Researcher: This site on an acyl-CoA thioester hydrolase from Pseudomonadota mixes acidic and basic side chains along its strands, with hydrophobic groups close by. How does an antibody Fv complement such a patchwork?

The target is: MSGPVANFFSWPVRVYWEDTDAGGIVYYANYLKFMERARSEWLRALGIEQGPLQRDHGLMFVVVDAASHFQRPARYGDLLHVSCEIEKWTKVSLTFRQEITRTTEASDRELLVTGTVRVACLDATKFRPRALPDSLVQQMTVSGES

The starting Fv is: VH: EVKLHQSGAELVNPGASVKISCKAPGYSSSGYKTEWVKQRPGHGLEWIGEIDAATGKTNYNEKFKDKATFTADTSSNTAYMQLSSLTSDDSAVYYCAKRQALYWGQGTTVTVSS VL: DIELTQSPSSMYASLGERVTITCKASQDIDYNLNWFQQKPGKSPKTLIYHALKLADGVPSRFSGSGSGQDYSLIISSLEFEDMGIYYCLQHDDYPWTFGGGTKLELK

Structure prediction before any mutation:
Amino acid sequence: MSGPVANFFSWPVRVYWEDTDAGGIVYYANYLKFMERARSEWLRALGIEQGPLQRDHGLMFVVVDAASHFQRPARYGDLLHVSCEIEKWTKVSLTFRQEITRTTEASDRELLVTGTVRVACLDATKFRPRALPDSLVQQMTVSGES
Amino acid sequence: EVKLHQSGAELVNPGASVKISCKAPGYSSSGYKTEWVKQRPGHGLEWIGEIDAATGKTNYNEKFKDKATFTADTSSNTAYMQLSSLTSDDSAVYYCAKRQALYWGQGTTVTVSS
Amino acid sequence: DIELTQSPSSMYASLGERVTITCKASQDIDYNLNWFQQKPGKSPKTLIYHALKLADGVPSRFSGSGSGQDYSLIISSLEFEDMGIYYCLQHDDYPWTFGGGTKLELK
Repeated sequence: MSGPVANFFSWPVRVYWEDTDAGGIVYYANYLKFMERARSEWLRALGIEQGPLQRDHGLMFVVVDAASHFQRPARYGDLLHVSCEIEKWTKVSLTFRQEITRTTEASDRELLVTGTVRVACLDATKFRPRALPDSLVQQMTVSGES
Repeated sequence: EVKLHQSGAELVNPGASVKISCKAPGYSSSGYKTEWVKQRPGHGLEWIGEIDAATGKTNYNEKFKDKATFTADTSSNTAYMQLSSLTSDDSAVYYCAKRQALYWGQGTTVTVSS
Repeated sequence: DIELTQSPSSMYASLGERVTITCKASQDIDYNLNWFQQKPGKSPKTLIYHALKLADGVPSRFSGSGSGQDYSLIISSLEFEDMGIYYCLQHDDYPWTFGGGTKLELK
């Protein structure tokens, strides 16, 4: 059960055949998709919908840097947990640390992939960096309040 | 609550080395990065550096680059800090911390005899 | 290195009083700041992270505020167990640095 334990977010992902190569191993680019899902669901859990954000406020989030370190492959049928933790803020961006683990038979979690992903806040019309609005920062940082 | 368990107090001679351990219950709850912090009686706190057990990457405070060495054993969820060439200035309480200093160990007192 | 200046260095306060402790950074640190408490003989306990967010298990009377270079820890109604030393910590840039501490004593 994922939740805001220790002030980070985790999202479950089941590996299906469509996620894998012929050998049943997850194609490496799909880990980036799993990480994106976790970030999207983190925002949704905070009450932030990206469609309305762009449509009504002219704001969008864009990945500007992504780095991954691959320790072990995920396979067909694995239950993965994709974490989402803010590592650093700037005026116009967030850097996420994301970790993909699988639950083993012993109920331990085994690290498969780590990622560092920097996401910029852009003006959707001009496609230029802009500051995160104060209201959005408040939603992202105080959402666990009482 | 995540609990970090550090190795016990050390009484050592000048010039010796000591290795402090920091064990976590598991990486999924505590994360893979470990910070090390020094606190001397009546002084402030100093960040010694960090190790990322997932990648092996280390970052050292320049003040401690020749004093401290970080390692990690991922199979046991344990990070280590070795302090070398000990002097009386190294007598302090040393803490580990995880999740960007959200969780702290109980501290390890190192005393360098005169 | 980023310098953190805490104010006051010590203070006395009464039970039920609102307490504010400040931390000023030598440059913008963009919410990359934690607050923690250390009681005599004990290890640190983090209260606030990312400048504003209350850590799990910390009473709701604690809160954080601020941005840029100027941050505050607020205790809305002081309780007996809040005695101790309070520190800020920035994790915006290496090396990580700490404030000098604020010793809070009951009047």

Modeller: All the structures and outcomes here come from a predictive model, so real binding may differ. Binder residues carry H: or L: for the heavy or light chain, and target residues have no prefix. Numbering is sequential along each chain. Each variant is compared with the working design, the best so far.

Researcher: Take H:Asp52Ser/H:Arg99Tyr/L:Lys53Thr. What do the original residues do?

Modeller: H:Asp52 forms a salt bridge with Arg97, H:Arg99 pairs with Glu85 and rests on Phe8, and L:Lys53 lies against Thr141. The variant comes out far behind in the prediction, with no reliable placement on the target. Removing both salt bridges is a plausible cause, though the replacements cannot be judged separately.

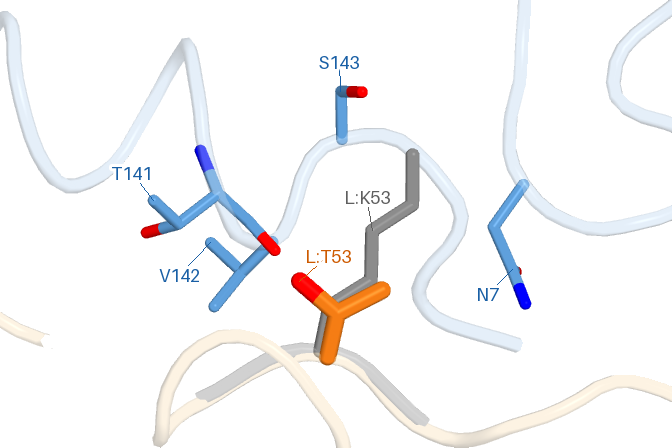
L:Lys53Thr laid onto the earlier pose, with the old side chain gray, the new one orange, and target residues Asn7, Thr141, Val142 and Ser143 blue. These views use one predicted model apiece and draw its polar contacts as dashes; the description keeps to bonds found in a majority of the models.

Researcher: What about H:Ala54Val? The alanine's backbone hydrogen-bonds to Gln71.

Modeller: The predicted effect is strongly negative, and the binding position becomes uncertain. With the backbone so near the target, there may be no room for a branched side chain.

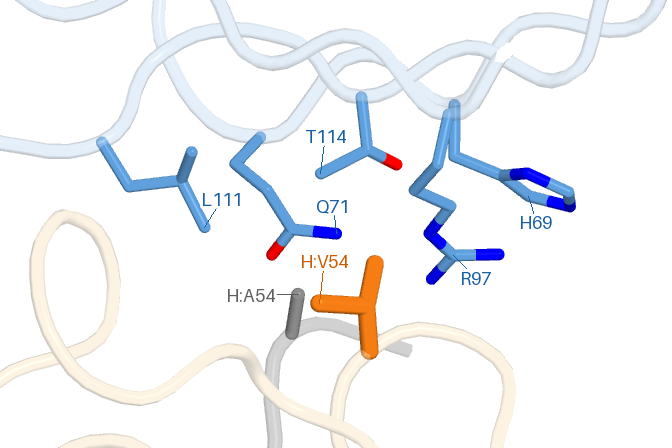
H:Ala54Val beside His69, Gln71 and Thr114.

Researcher: H:Lys33 pairs with Glu87 but also sits near the positive Arg97. How does the charge reversal H:Lys33Asp fare?

Modeller: It is predicted to bind much more weakly, and no convincing complex emerges. Aspartate might suit Arg97, but it gives up the salt bridge and probably repels Glu87.

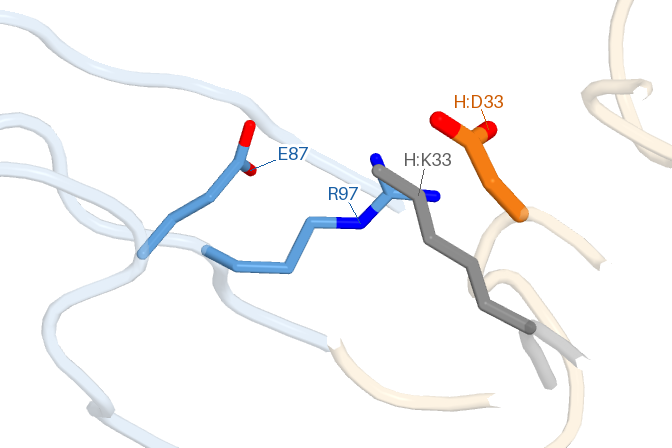
H:Lys33Asp with Glu87 and Arg97.

Researcher: And H:Lys33Arg, beside the same two neighbours?

Modeller: That comes out ahead in the prediction and becomes the working design. Arginine pairs with both Glu85 and Glu87, and lies against Arg97 despite their like charges. Its broad guanidinium group probably spans the acids better than lysine's amine can. Elsewhere, L:Asp56 engages Ala6 and Asn7, while H:Ser28 loosens from Arg109 and L:His50 loses its hydrogen bond to the Ile86 backbone.

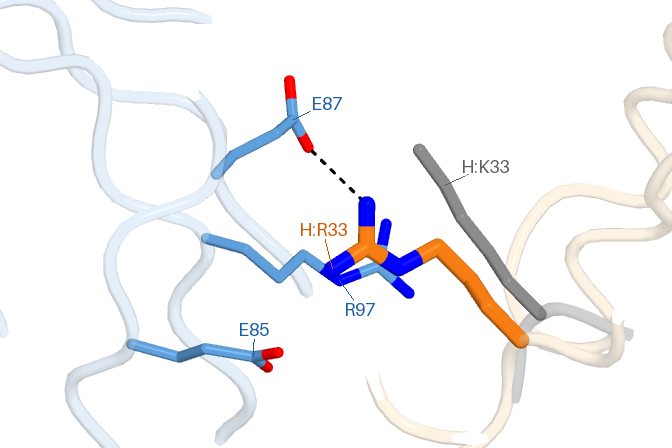
H:Lys33Arg with Glu85, Glu87 and Arg97.

Researcher: Consider H:Tyr32Leu/H:Tyr103Thr/L:His50Val. At this point H:Tyr32 touches Leu111, H:Tyr103 hydrogen-bonds to Asn7, and L:His50 rests on Ile86.

Modeller: The predicted effect is negative. The leucine contacts Glu99 and the valine meets Trp89 and Thr141, but the threonine finds no lasting partner. These new contacts seem not to repay the loss of three rings and the bond to Asn7, though no single replacement can be blamed.

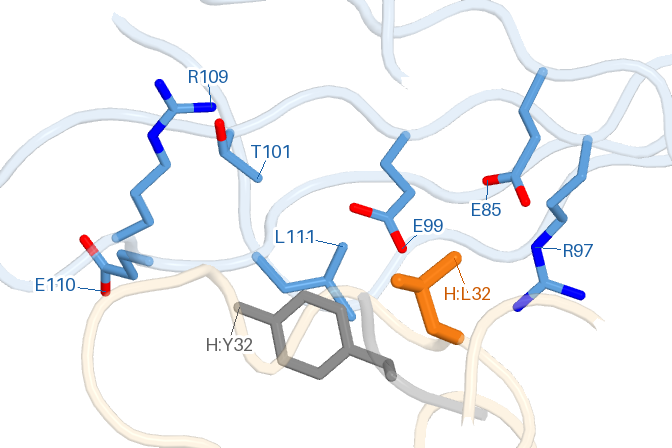
H:Tyr32Leu near Glu99, Arg109 and Leu111.

Researcher: What happens with H:Ser28Gly/L:Asn32Asp/L:Leu54Ala?

Modeller: H:Ser28 only grazes Phe8 and Arg109, and L:Leu54 has no consistent contact. L:Asn32 sits against Lys88 and Trp89, hydrogen-bonding to the latter's backbone. The variant falls far behind in the prediction. Aspartate keeps a backbone bond but loses the packing against Trp89, while the glycine skims Phe8 and the alanine Asn7. Partly burying a charge could be costly, as could loosening the loops with smaller residues.

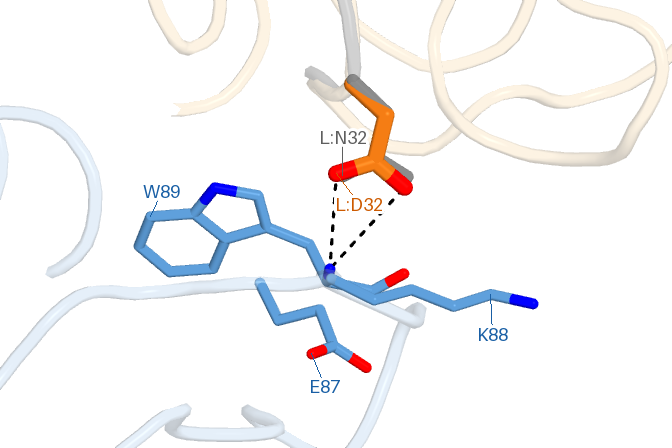
L:Asn32Asp beside Glu87, Lys88 and Trp89.

Researcher: L:His91 makes only glancing contact with Glu87. What does L:His91Thr do?

Modeller: This variant is predicted to bind more tightly, and the replacement joins H:Lys33Arg in the working design. Threonine has no persistent target contact, but L:His50 regains its bond to the Ile86 backbone. The benefit may be indirect, with a smaller side chain letting neighbouring loops settle.

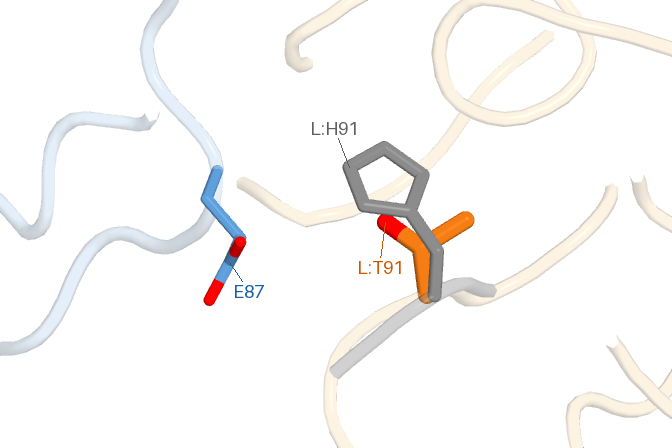
L:His91Thr near Glu87.

Researcher: And H:Ser30Thr, where the serine has no regular partner on the target?

Modeller: It comes out behind in the prediction. Threonine has no partner either, and other interactions disappear: the H:Arg99 salt bridge with Glu99 and the L:Lys53 bond to the Val5 backbone. Branching may disturb the loop, but local contacts do not explain the result.

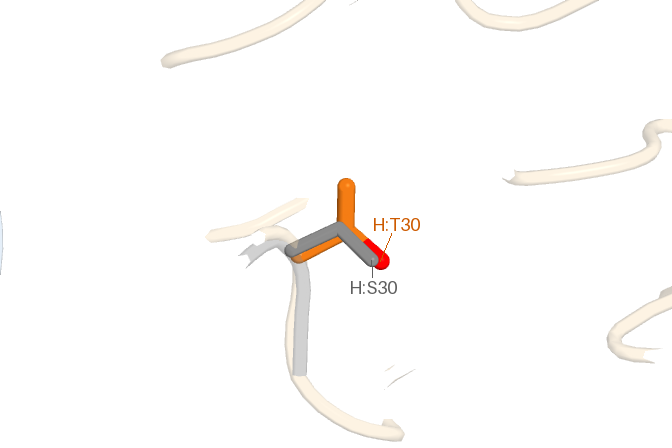
H:Ser30Thr, with no target residue close enough to draw.

Researcher: H:Ala54 now rests against Thr114. How about H:Ala54Met?

Modeller: Predicted binding is much weaker, with no dependable arrangement of the complex. Methionine is flexible and unbranched, so together with valine it suggests that size itself is the difficulty.

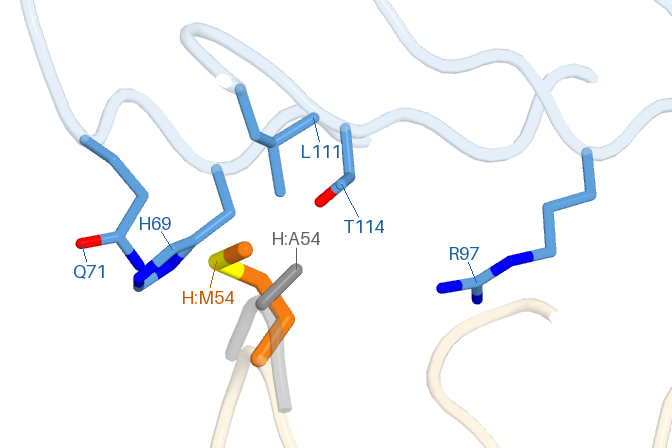
H:Ala54Met among His69, Gln71, Leu111 and Thr114.

Researcher: The framework residue L:Tyr49 hydrogen-bonds to Asn7. What follows from L:Tyr49Asp?

Modeller: The predicted effect is negative. Aspartate makes no stable contact, probably because it is too short to reach Asn7. The L:His50 hydrogen bond also moves from the backbone of Ile86 to that of Glu87, and L:Lys53 lets go of Val5.

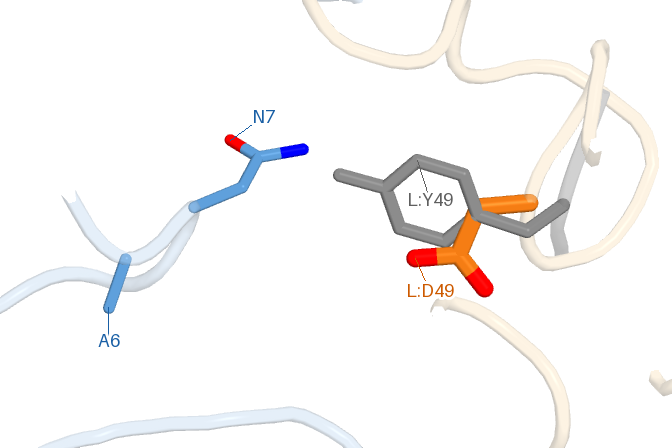
L:Tyr49Asp near Ala6 and Asn7.

Researcher: Take H:Ala54Tyr/H:Arg99Phe/H:Gln100Lys. The alanine touches Thr114, the arginine rests on Phe8 and pairs with Glu85 and Glu99, and the glutamine lies against Glu87.

Modeller: That lands far behind in the prediction, and its placement is too uncertain to read contacts from. Crowding at H:54 and lost salt bridges at H:99 are both plausible causes. The lysine's own effect is unknown.

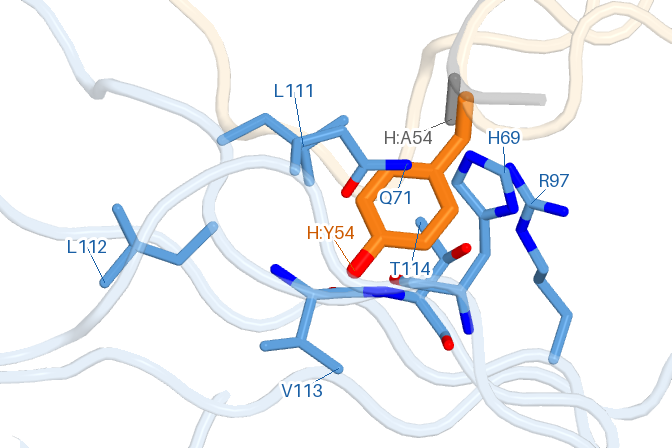
H:Ala54Tyr laid onto the earlier pose, near His69, Gln71, Arg97 and Thr114.

Researcher: What about H:Ser28Thr/H:Gln100Leu/L:Ile29Val? Of the original residues, only the glutamine consistently touches the target, at Glu87.

Modeller: The predicted effect is positive, and all three enter the working design. Leucine still lies against Glu87, the threonine brushes Ala6, Phe8 and Glu99, and the valine has no firm contact. The Fv shifts, bringing H:Val2 onto Val5 and Ala6 and giving H:Tyr27 a backbone-to-backbone bond with Ser2. This hold on the target's N-terminal segment may outweigh the losses, which include the bridge from H:Arg99 to Glu99. The credit belongs to the set as a whole.

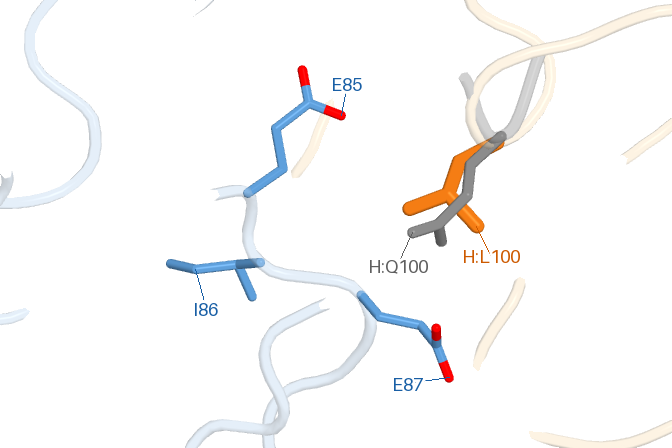
H:Gln100Leu beside Glu85, Ile86 and Glu87.

Researcher: How does H:Gly26Ser/H:Tyr103Phe/L:Lys53Thr compare?

Modeller: H:Gly26 lightly touches the target's N-terminal residues, H:Tyr103 rests on Ala6, and L:Lys53 on Thr141. The variant is predicted to bind more weakly. The threonine adds a bond to the Thr141 backbone, but the serine has no lasting contact and the phenylalanine merely grazes Asn7. The Fv shifts again, and despite some new contacts, H:Val2 leaves Val5 and Ala6 and H:Tyr27 loses its bond to Ser2. That looser hold may explain the decline, whichever replacement causes it.

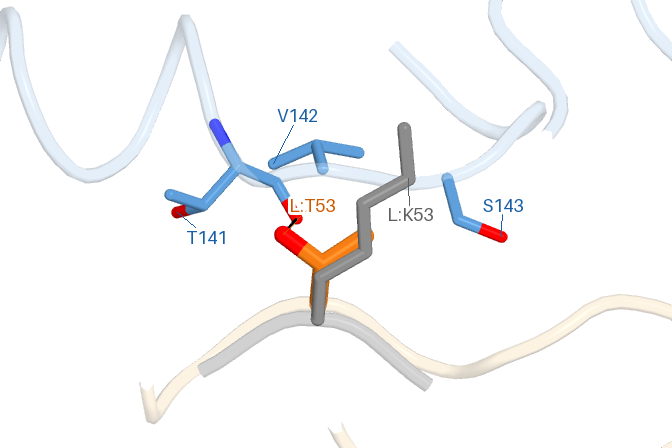
L:Lys53Thr with Thr141, Val142 and Ser143.

Researcher: And H:Gly26Ser/H:Arg99Lys/L:Tyr31Asp?

Modeller: The glycine skims the N-terminal segment, and H:Arg99 pairs with Glu85 and bonds to the Asn7 backbone. L:Tyr31 lies against Trp89 and Val137 and hydrogen-bonds to Asp134. The predicted effect is strongly negative, leaving no trustworthy binding position. Lysine keeps the charge but may not reproduce arginine's hydrogen bonds, while aspartate removes an aromatic surface and could repel Asp134. Any of the three might contribute.

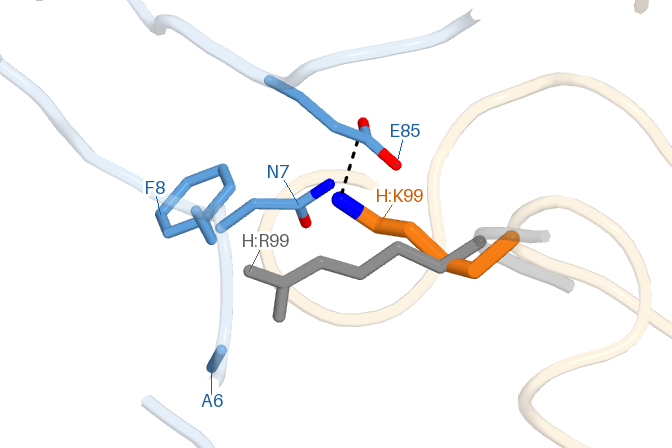
H:Arg99Lys near Ala6, Asn7, Phe8 and Glu85.

Researcher: L:Asp92 bonds to Lys88 through its own backbone. What does L:Asp92Ser change?

Modeller: It comes out about level in the prediction, so the working design keeps aspartate. Serine preserves the backbone bond, which probably explains the tolerance. L:Asp93 gains a salt bridge with Lys88, while H:Tyr27 loses its packing against Pro4.

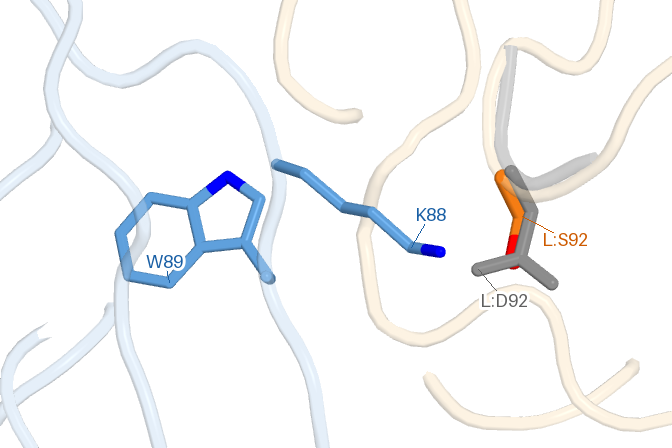
L:Asp92Ser beside Lys88 and Trp89.

Researcher: The backbone of H:Ser30 now hydrogen-bonds to Glu99. What about H:Ser30Val?

Modeller: It falls behind in the prediction. Valine holds no steady contact, and although some contacts form elsewhere, H:Tyr27 loses its backbone bonds to Ser2 and Gly3. Both valine and threonine branch at the beta carbon, which may favor a loop shape less suited to this surface.

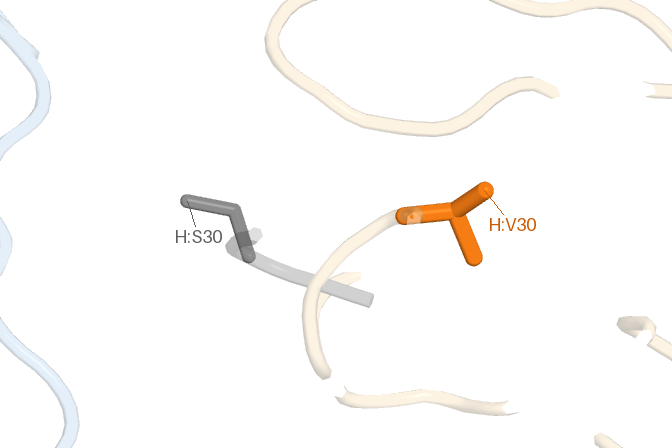
H:Ser30Val, with the old binder laid onto the new pose and no target residue close enough to draw.

Researcher: Which design is best overall?

Modeller: The one carrying H:Ser28Thr/H:Lys33Arg/H:Gln100Leu/L:Ile29Val/L:His91Thr. It comes out far ahead of the start in the prediction, with a confidently modelled interface.

Its sequence is: VH: EVKLHQSGAELVNPGASVKISCKAPGYTSSGYRTEWVKQRPGHGLEWIGEIDAATGKTNYNEKFKDKATFTADTSSNTAYMQLSSLTSDDSAVYYCAKRLALYWGQGTTVTVSS VL: DIELTQSPSSMYASLGERVTITCKASQDVDYNLNWFQQKPGKSPKTLIYHALKLADGVPSRFSGSGSGQDYSLIISSLEFEDMGIYYCLQTDDYPWTFGGGTKLELK

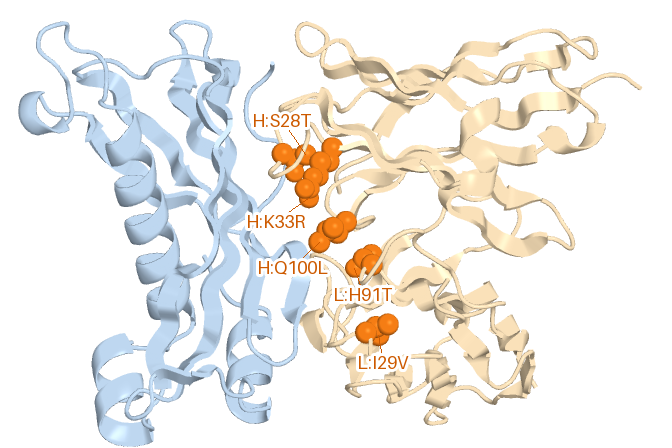
The whole final complex, with the target pale blue, the binder pale orange, and side chains that differ from the start as orange spheres.

Researcher: So what does this target want from a binder?

Modeller: The predictions favor charges matched to the target's strands: arginine at H:33 for Glu87, arginine at H:99 for Glu85, and aspartate at H:52 for Arg97. The case for H:33 is clearest, since the other two change only in combination.

Around those charges, the modelled interface uses aromatic and hydrogen-bonding groups. L:Tyr31, L:Asn32 and L:His50 gather at Trp89, with L:Asp28 and L:Asp30 pairing with Lys91 nearby. H:Tyr27 and H:Val2 hold the N-terminal segment. Threonine is preferred to histidine at L:91, leucine is accommodated at H:100, and L:92 accepts serine or aspartate.

The predictions argue against an acid at H:33 or L:49, beta-branching at H:30, and side chains bulkier than alanine at H:54, where the backbone approaches His69 and Gln71.